Mutations in a nanobody directed at a bacterial DUF4160 protein

The binder, a 118-residue nanobody, covered a helical face of a bacterial DUF4160 domain-containing protein, together with neighboring loops. This surface mixed charged side chains with small exposed hydrophobic patches.

Target sequence: MRIINIHSPDIKQYQEFYTMPIIARFYGIIIKMFFIQSEHQPPHFHAIYGEYNAIFAIESLEMIEGDLPKRAYAFIAEWAQEHQQELLDMWNTQEFKQLPGLE

Starting nanobody sequence: EVQLVESGGGLVQPGGSLRLSCTASGMDDDIHFMGWYRQAPGNQRELAATITSRGRPKYADSVKGRFTISRDKNTVYLQMNSLKPEDTAVYYCHLFLIIGSNHAVKYWGQGTQVTVSS

This is the structural model for those sequences.
Amino acid sequence: MRIINIHSPDIKQYQEFYTMPIIARFYGIIIKMFFIQSEHQPPHFHAIYGEYNAIFAIESLEMIEGDLPKRAYAFIAEWAQEHQQELLDMWNTQEFKQLPGLE
Amino acid sequence: EVQLVESGGGLVQPGGSLRLSCTASGMDDDIHFMGWYRQAPGNQRELAATITSRGRPKYADSVKGRFTISRDKNTVYLQMNSLKPEDTAVYYCHLFLIIGSNHAVKYWGQGTQVTVSS
């Protein structure tokens, strides 16, 4: 069996982007955090629910981009409020861990 | 039109108790969070307690074990026991509503002074 090494800078960036960690799963919702900071966006996380994709501000718990069914939004807001400090800590430290889902 | 009716608060000695209440009306959608934030002079407004429509409470570390939040539909109560001078602040009723699929609306009460002093 032959192993092929890939050393292109574009491949490294591609791999980092697609390996962003899953922070939590609950009720069909997947929470991810992308760790490339932007000067134009507050600390945030991504929520994926079926075909829907949304971005939430950690501090305000408001959706800043995207769309979701109202019930999914409500579950995400409740979960994020419970874990808000942990989410901010992960954003600020870039040290990632999985969190419990909503019970 | 959304309306908030706040009550409670006042002057109390250390170790005393107060009960705040806030009733919200005029919304077409369910209130997702209700609760209380507080602001002491010279400080930023900070969370004291919130409660979800499912009845799940959250407290600031500084008030855990002394404050109890409870909710009956669109009325929220904050029972404040074992009050300390550090609890002196204006307490604001706070509502968080999700309208439609992508918008949240936040409401703030006028504020209620709580003063804990000898």

All structures and binding changes were computed, and none was measured in the lab. Numbering was sequential along each chain, with no antibody scheme applied. All mutations were in the binder, and each mutant was compared with the parent, the best design up to that point.

S101V/H103F sharply lowered predicted affinity. In the parent's CDR3, S101 hydrogen-bonded to target D67 and paired backbones with target L68, while H103 grazed target Y73. The mutant could not be placed reliably, and neither hydrophobic replacement could be blamed alone.

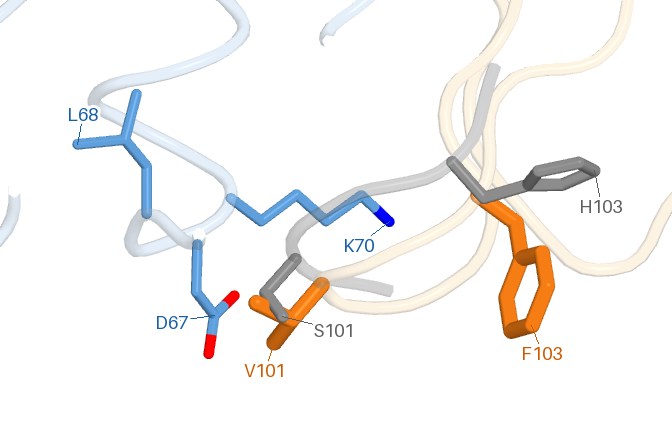
S101V/H103F overlaid on the parent's pose near target D67, L68 and K70, with old side chains gray, new ones orange and target residues blue. Here and below, any dashes link polar atoms that lie close in one sampled model; a bond that most other predictions lack is treated as absent in the text.

D29Q/S101N yielded a looser predicted binder, with an uncertain pose. Glutamine removed the charge behind the CDR1 salt bridge from D29 to target K70, and asparagine replaced the serine beside target D67. Either could have contributed.

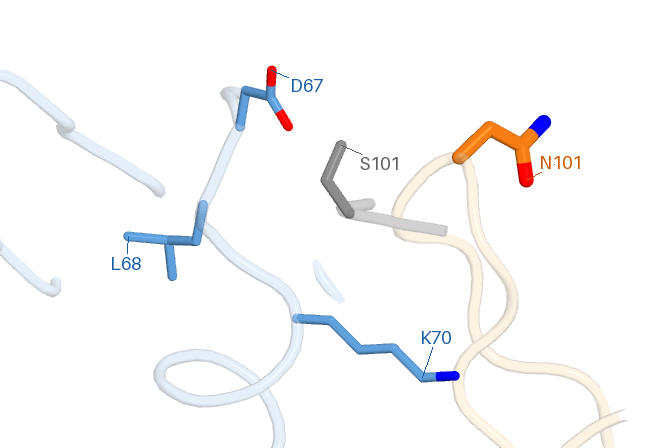
S101N overlaid on the parent's pose near target D67, L68 and K70.

For H32N/F33Y/S101N/H103Y, the model expected binding to fall. In CDR1, H32 had hydrogen-bonded to the backbone of target A74, and F33 had rested against target L61, A77, E78 and Q81. No dependable pose emerged to separate the effects.

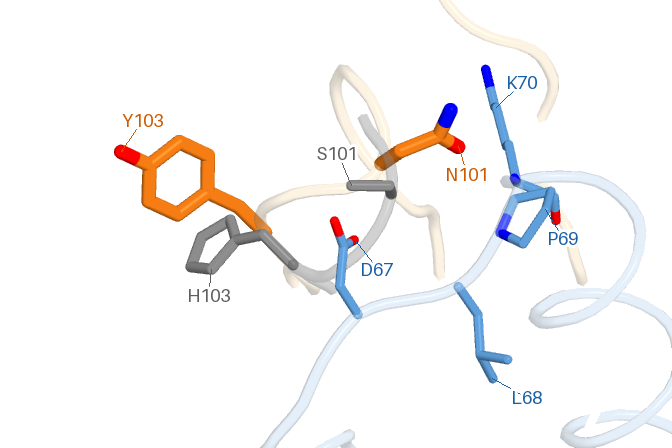
S101N/H103Y overlaid on the parent's pose near target D67 through K70.

With N102V, the modelled binder appeared to bind far less tightly and had no settled pose. N102 had lain against target M63. Although valine might suit a methionine neighbor, this CDR3 position seemed to prefer a polar or unbranched start to its side chain.

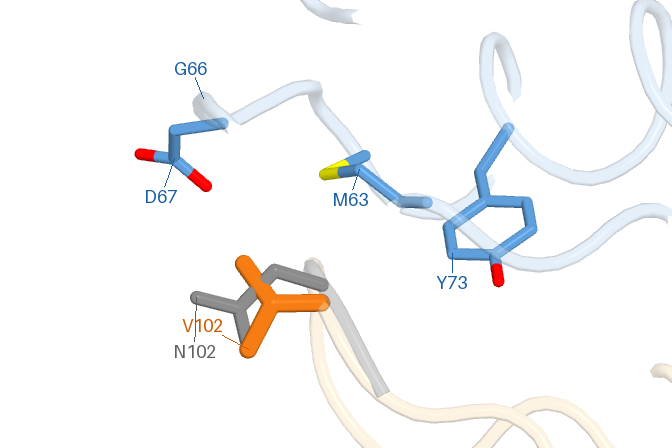
N102V with target M63, G66, D67 and Y73.

T52V greatly reduced predicted affinity and left the pose unresolved. T52, in CDR2, had contacted target E78. Valine has nearly the same shape as threonine, so the lost hydroxyl probably mattered beside that carboxylate.

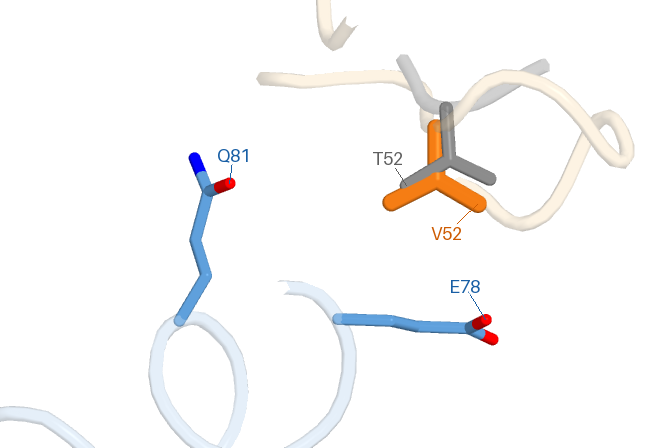
T52V with target E78 and Q81.

S101T, applied to the parent, gave a much looser predicted binder without a reliable pose. Threonine kept the hydroxyl but, like valine, branched next to the backbone. That branch may have disturbed the pairing with target L68.

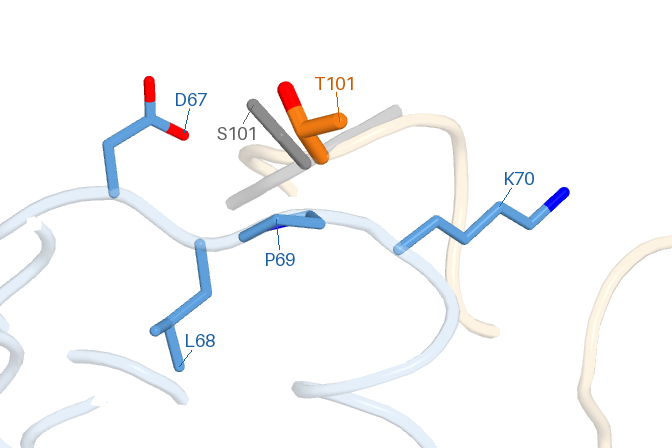
S101T overlaid on the parent's pose near target D67 through K70.

For R54H, binding was expected to fall steeply, and placement was uncertain. From CDR2, R54 had formed a salt bridge with target E78 and a hydrogen bond to the backbone of target E103. The shorter, mostly neutral histidine probably could not do both.

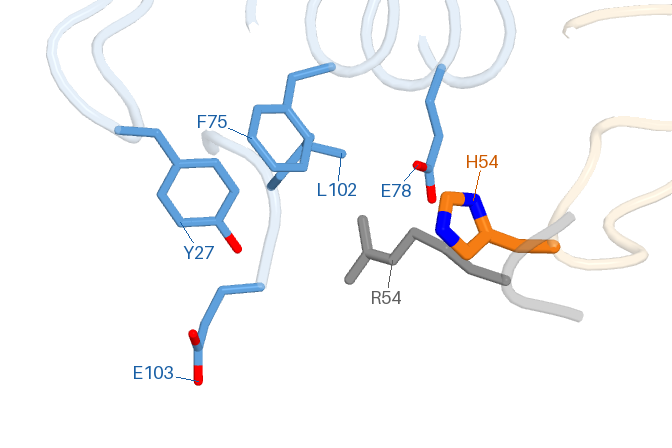
R54H with target Y27, F75, E78, L102 and E103.

With T52H, the binder appeared much weaker in the model, which found no convincing pose. The ring may have been too bulky beside target E78. Together with T52V, this suggested a need for a small, polar side chain.

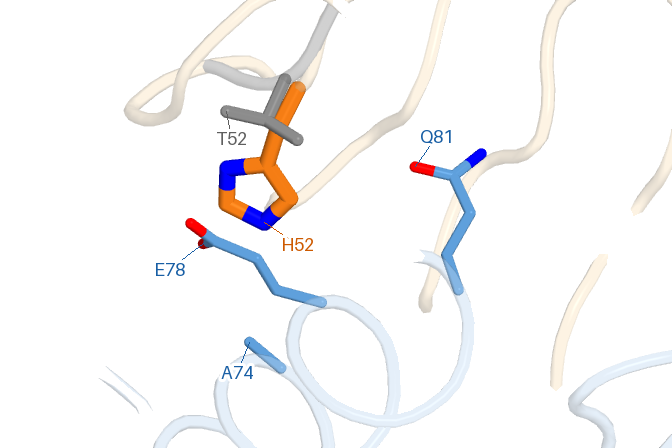
T52H overlaid on the parent's pose near target A74, E78 and Q81.

F33M/T52V/I98M/S101N cut predicted affinity heavily and gave no trustworthy pose. Flexible methionines replaced F33 and CDR3 I98, which had rested on target Y73 and A74. Their effects were obscured because T52V alone had already caused a large drop.

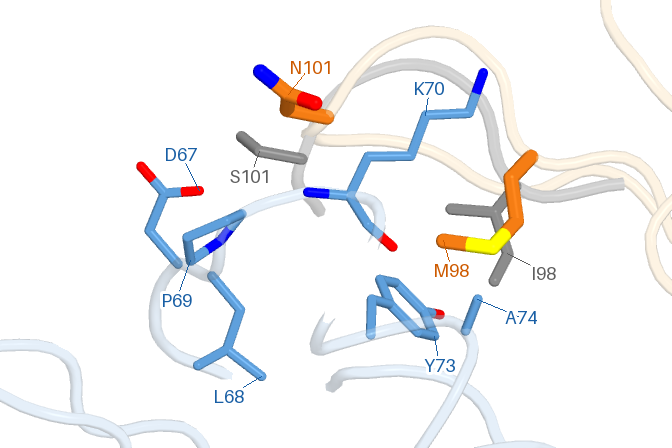
I98M/S101N overlaid on the parent's pose near target D67, L68, K70, Y73 and A74.

F33D/R54K yielded a far looser predicted binder that could not be positioned with confidence. Aspartate put a negative charge where F33 had touched target E78, inviting repulsion. Lysine kept the charge of R54 but offered less reach and fewer hydrogen-bonding options.

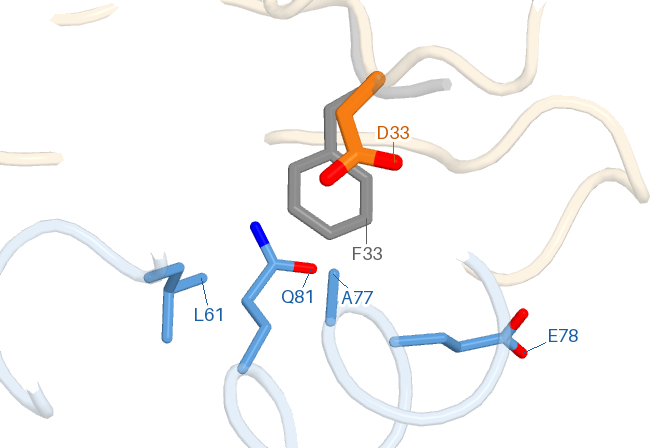
F33D overlaid on the parent's pose near target L61, A77, E78 and Q81.

For D29H/F33P/S101K/N102R, the model expected binding roughly to hold. The pose shifted: K101 formed a salt bridge with target D67, and R102 hydrogen-bonded to target M63, G66 and Y73. However, H29 lost the bridge to target K70, P33 kept only target E78, and binder R56 parted from target E82. Gains and losses apparently cancelled, and the parent was retained.

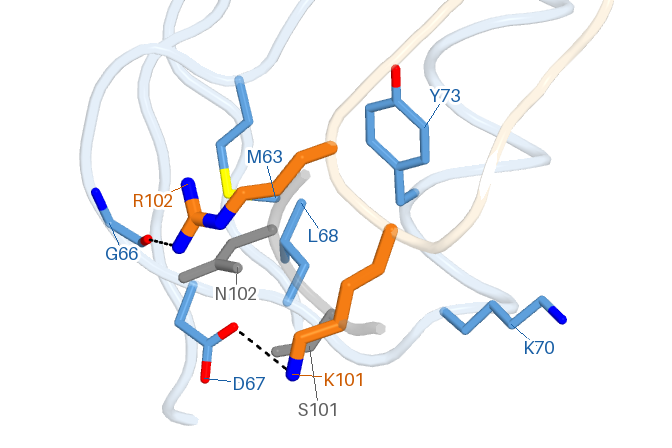
S101K/N102R with target M63, G66, D67, L68, K70 and Y73.

With H32K/S101Y, the predicted complex appeared far weaker and its geometry was unclear. Lysine replaced the histidine at target A74, and a rigid ring replaced the serine at target D67. Either might have fitted poorly.

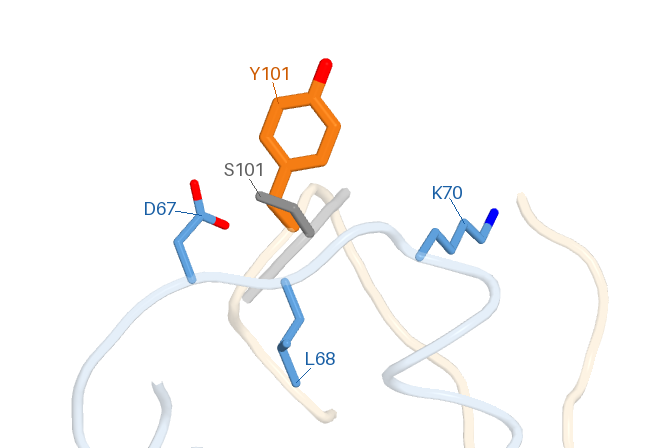
S101Y overlaid on the parent's pose near target D67, L68 and K70.

K106N raised predicted affinity and became the parent. This CDR3 residue kept its hydrogen bond to the backbone of target S60 and exchanged a salt bridge with target E62 for a hydrogen bond. CDR1 also resettled: D30 replaced D29 at target K70, and I31 met target K70 and A74, while H32 and F33 gave up some contact. The benefit may have been indirect, since the local change did not explain it.

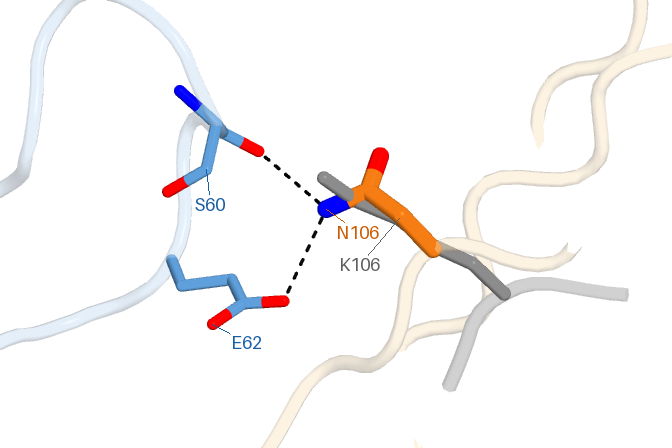
K106N with target S60 and E62.

I31Y/G100S/N102S/H103S, applied to the new parent, yielded a tighter predicted binder and was carried forward. Y31 kept the CDR1 contacts with target K70 and A74 and added target R71, plausibly because a broad ring suits long basic side chains. Residue 102 switched from target M63 to D67, while S100 and S103 remained peripheral. Binder S101 lost its hydrogen bond to target D67, which therefore seemed dispensable. No mutation was tested alone.

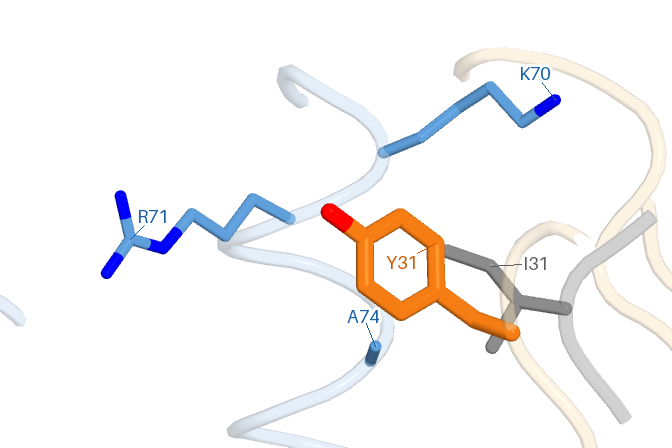
I31Y with target K70, R71 and A74.

For Y31R/R54D/I99D/S101P, binding was expected to drop sharply, and no clear pose was found. R31 would have faced the like charges of target K70 and R71, and D54 that of target E78. Proline also removed the backbone NH available for pairing with target L68. I99 had only brushed target K70.

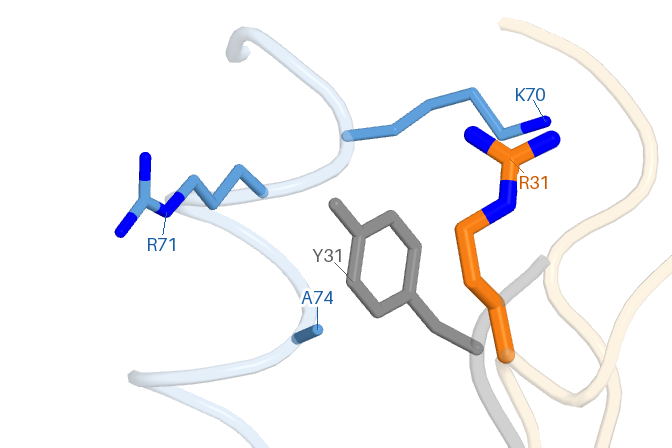
Y31R overlaid on the parent's pose near target K70, R71 and A74.

With T50Y/F96W, the modelled binder appeared to bind more tightly, and it became the parent. Y50, in CDR2, lay against target Q81 as threonine had, but offered a broader surface. At the base of CDR3, residue 96 exchanged target L61 for Y73 and A77. Binder F33 and K58 lost contacts with target Q81.

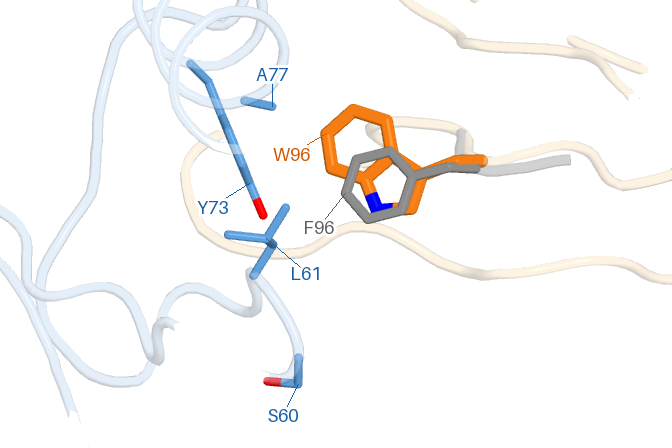
F96W with target S60, L61, Y73 and A77.

The reversion W96F left predicted affinity about unchanged, so W96 was kept. Phenylalanine touched target L61 and A77, and binder A104 took up contact with target Y73. Because either ring served, T50Y probably supplied most of the preceding gain.

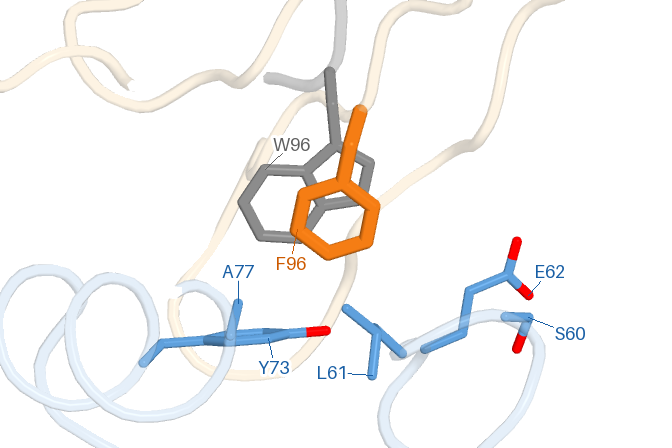
W96F with target S60, L61, E62, Y73 and A77.

I98E/A104V yielded a much looser predicted binder with no dependable pose. I98 had nestled among target K70, Y73 and A74, and burying a carboxylate there was probably costly despite the nearby lysine. A104 had only skimmed target Y73, though an effect of the larger valine could not be excluded.

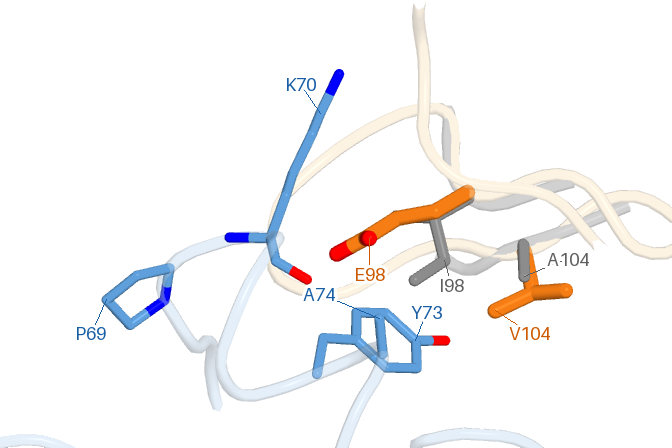
I98E/A104V overlaid on the parent's pose near target P69, K70, Y73 and A74.

The best design carried I31Y/T50Y/F96W/G100S/N102S/H103S/K106N. It had a confidently modelled interface and was predicted to bind far better than the starting nanobody.

Final sequence: EVQLVESGGGLVQPGGSLRLSCTASGMDDDYHFMGWYRQAPGNQRELAAYITSRGRPKYADSVKGRFTISRDKNTVYLQMNSLKPEDTAVYYCHLWLIISSSSAVNYWGQGTQVTVSS

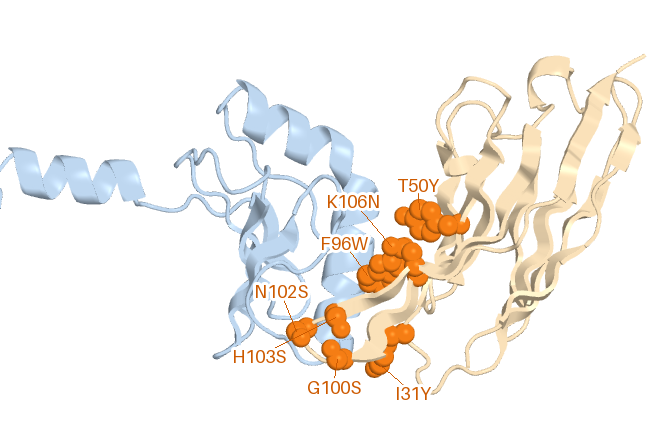
The final complex, with the target pale blue, the binder pale orange and side chains that differ from the start as orange spheres.

Overall, the predictions favored a binder that covered the target helix from K70 to E82 with aromatic and aliphatic side chains. Binder Y31 lay over target K70, R71 and A74, I98 over K70, Y73 and A74, F33 over A77 and E78, and Y50 over Q81. Either tryptophan or phenylalanine suited binder position 96, beside target A77.

Complementary charges flanked this patch, with binder D29 at target K70, R54 at E78 and K58 at E82. The predictions also favored a small hydroxyl side chain at binder position 52 and serine at 101, whose backbone paired with target L68. They disfavored valine or histidine at 52, histidine at 54, threonine at 101 and valine at 102. On weaker evidence from combined mutations, they also argued against acids at 33, 54 and 98, arginine at 31 and proline at 101.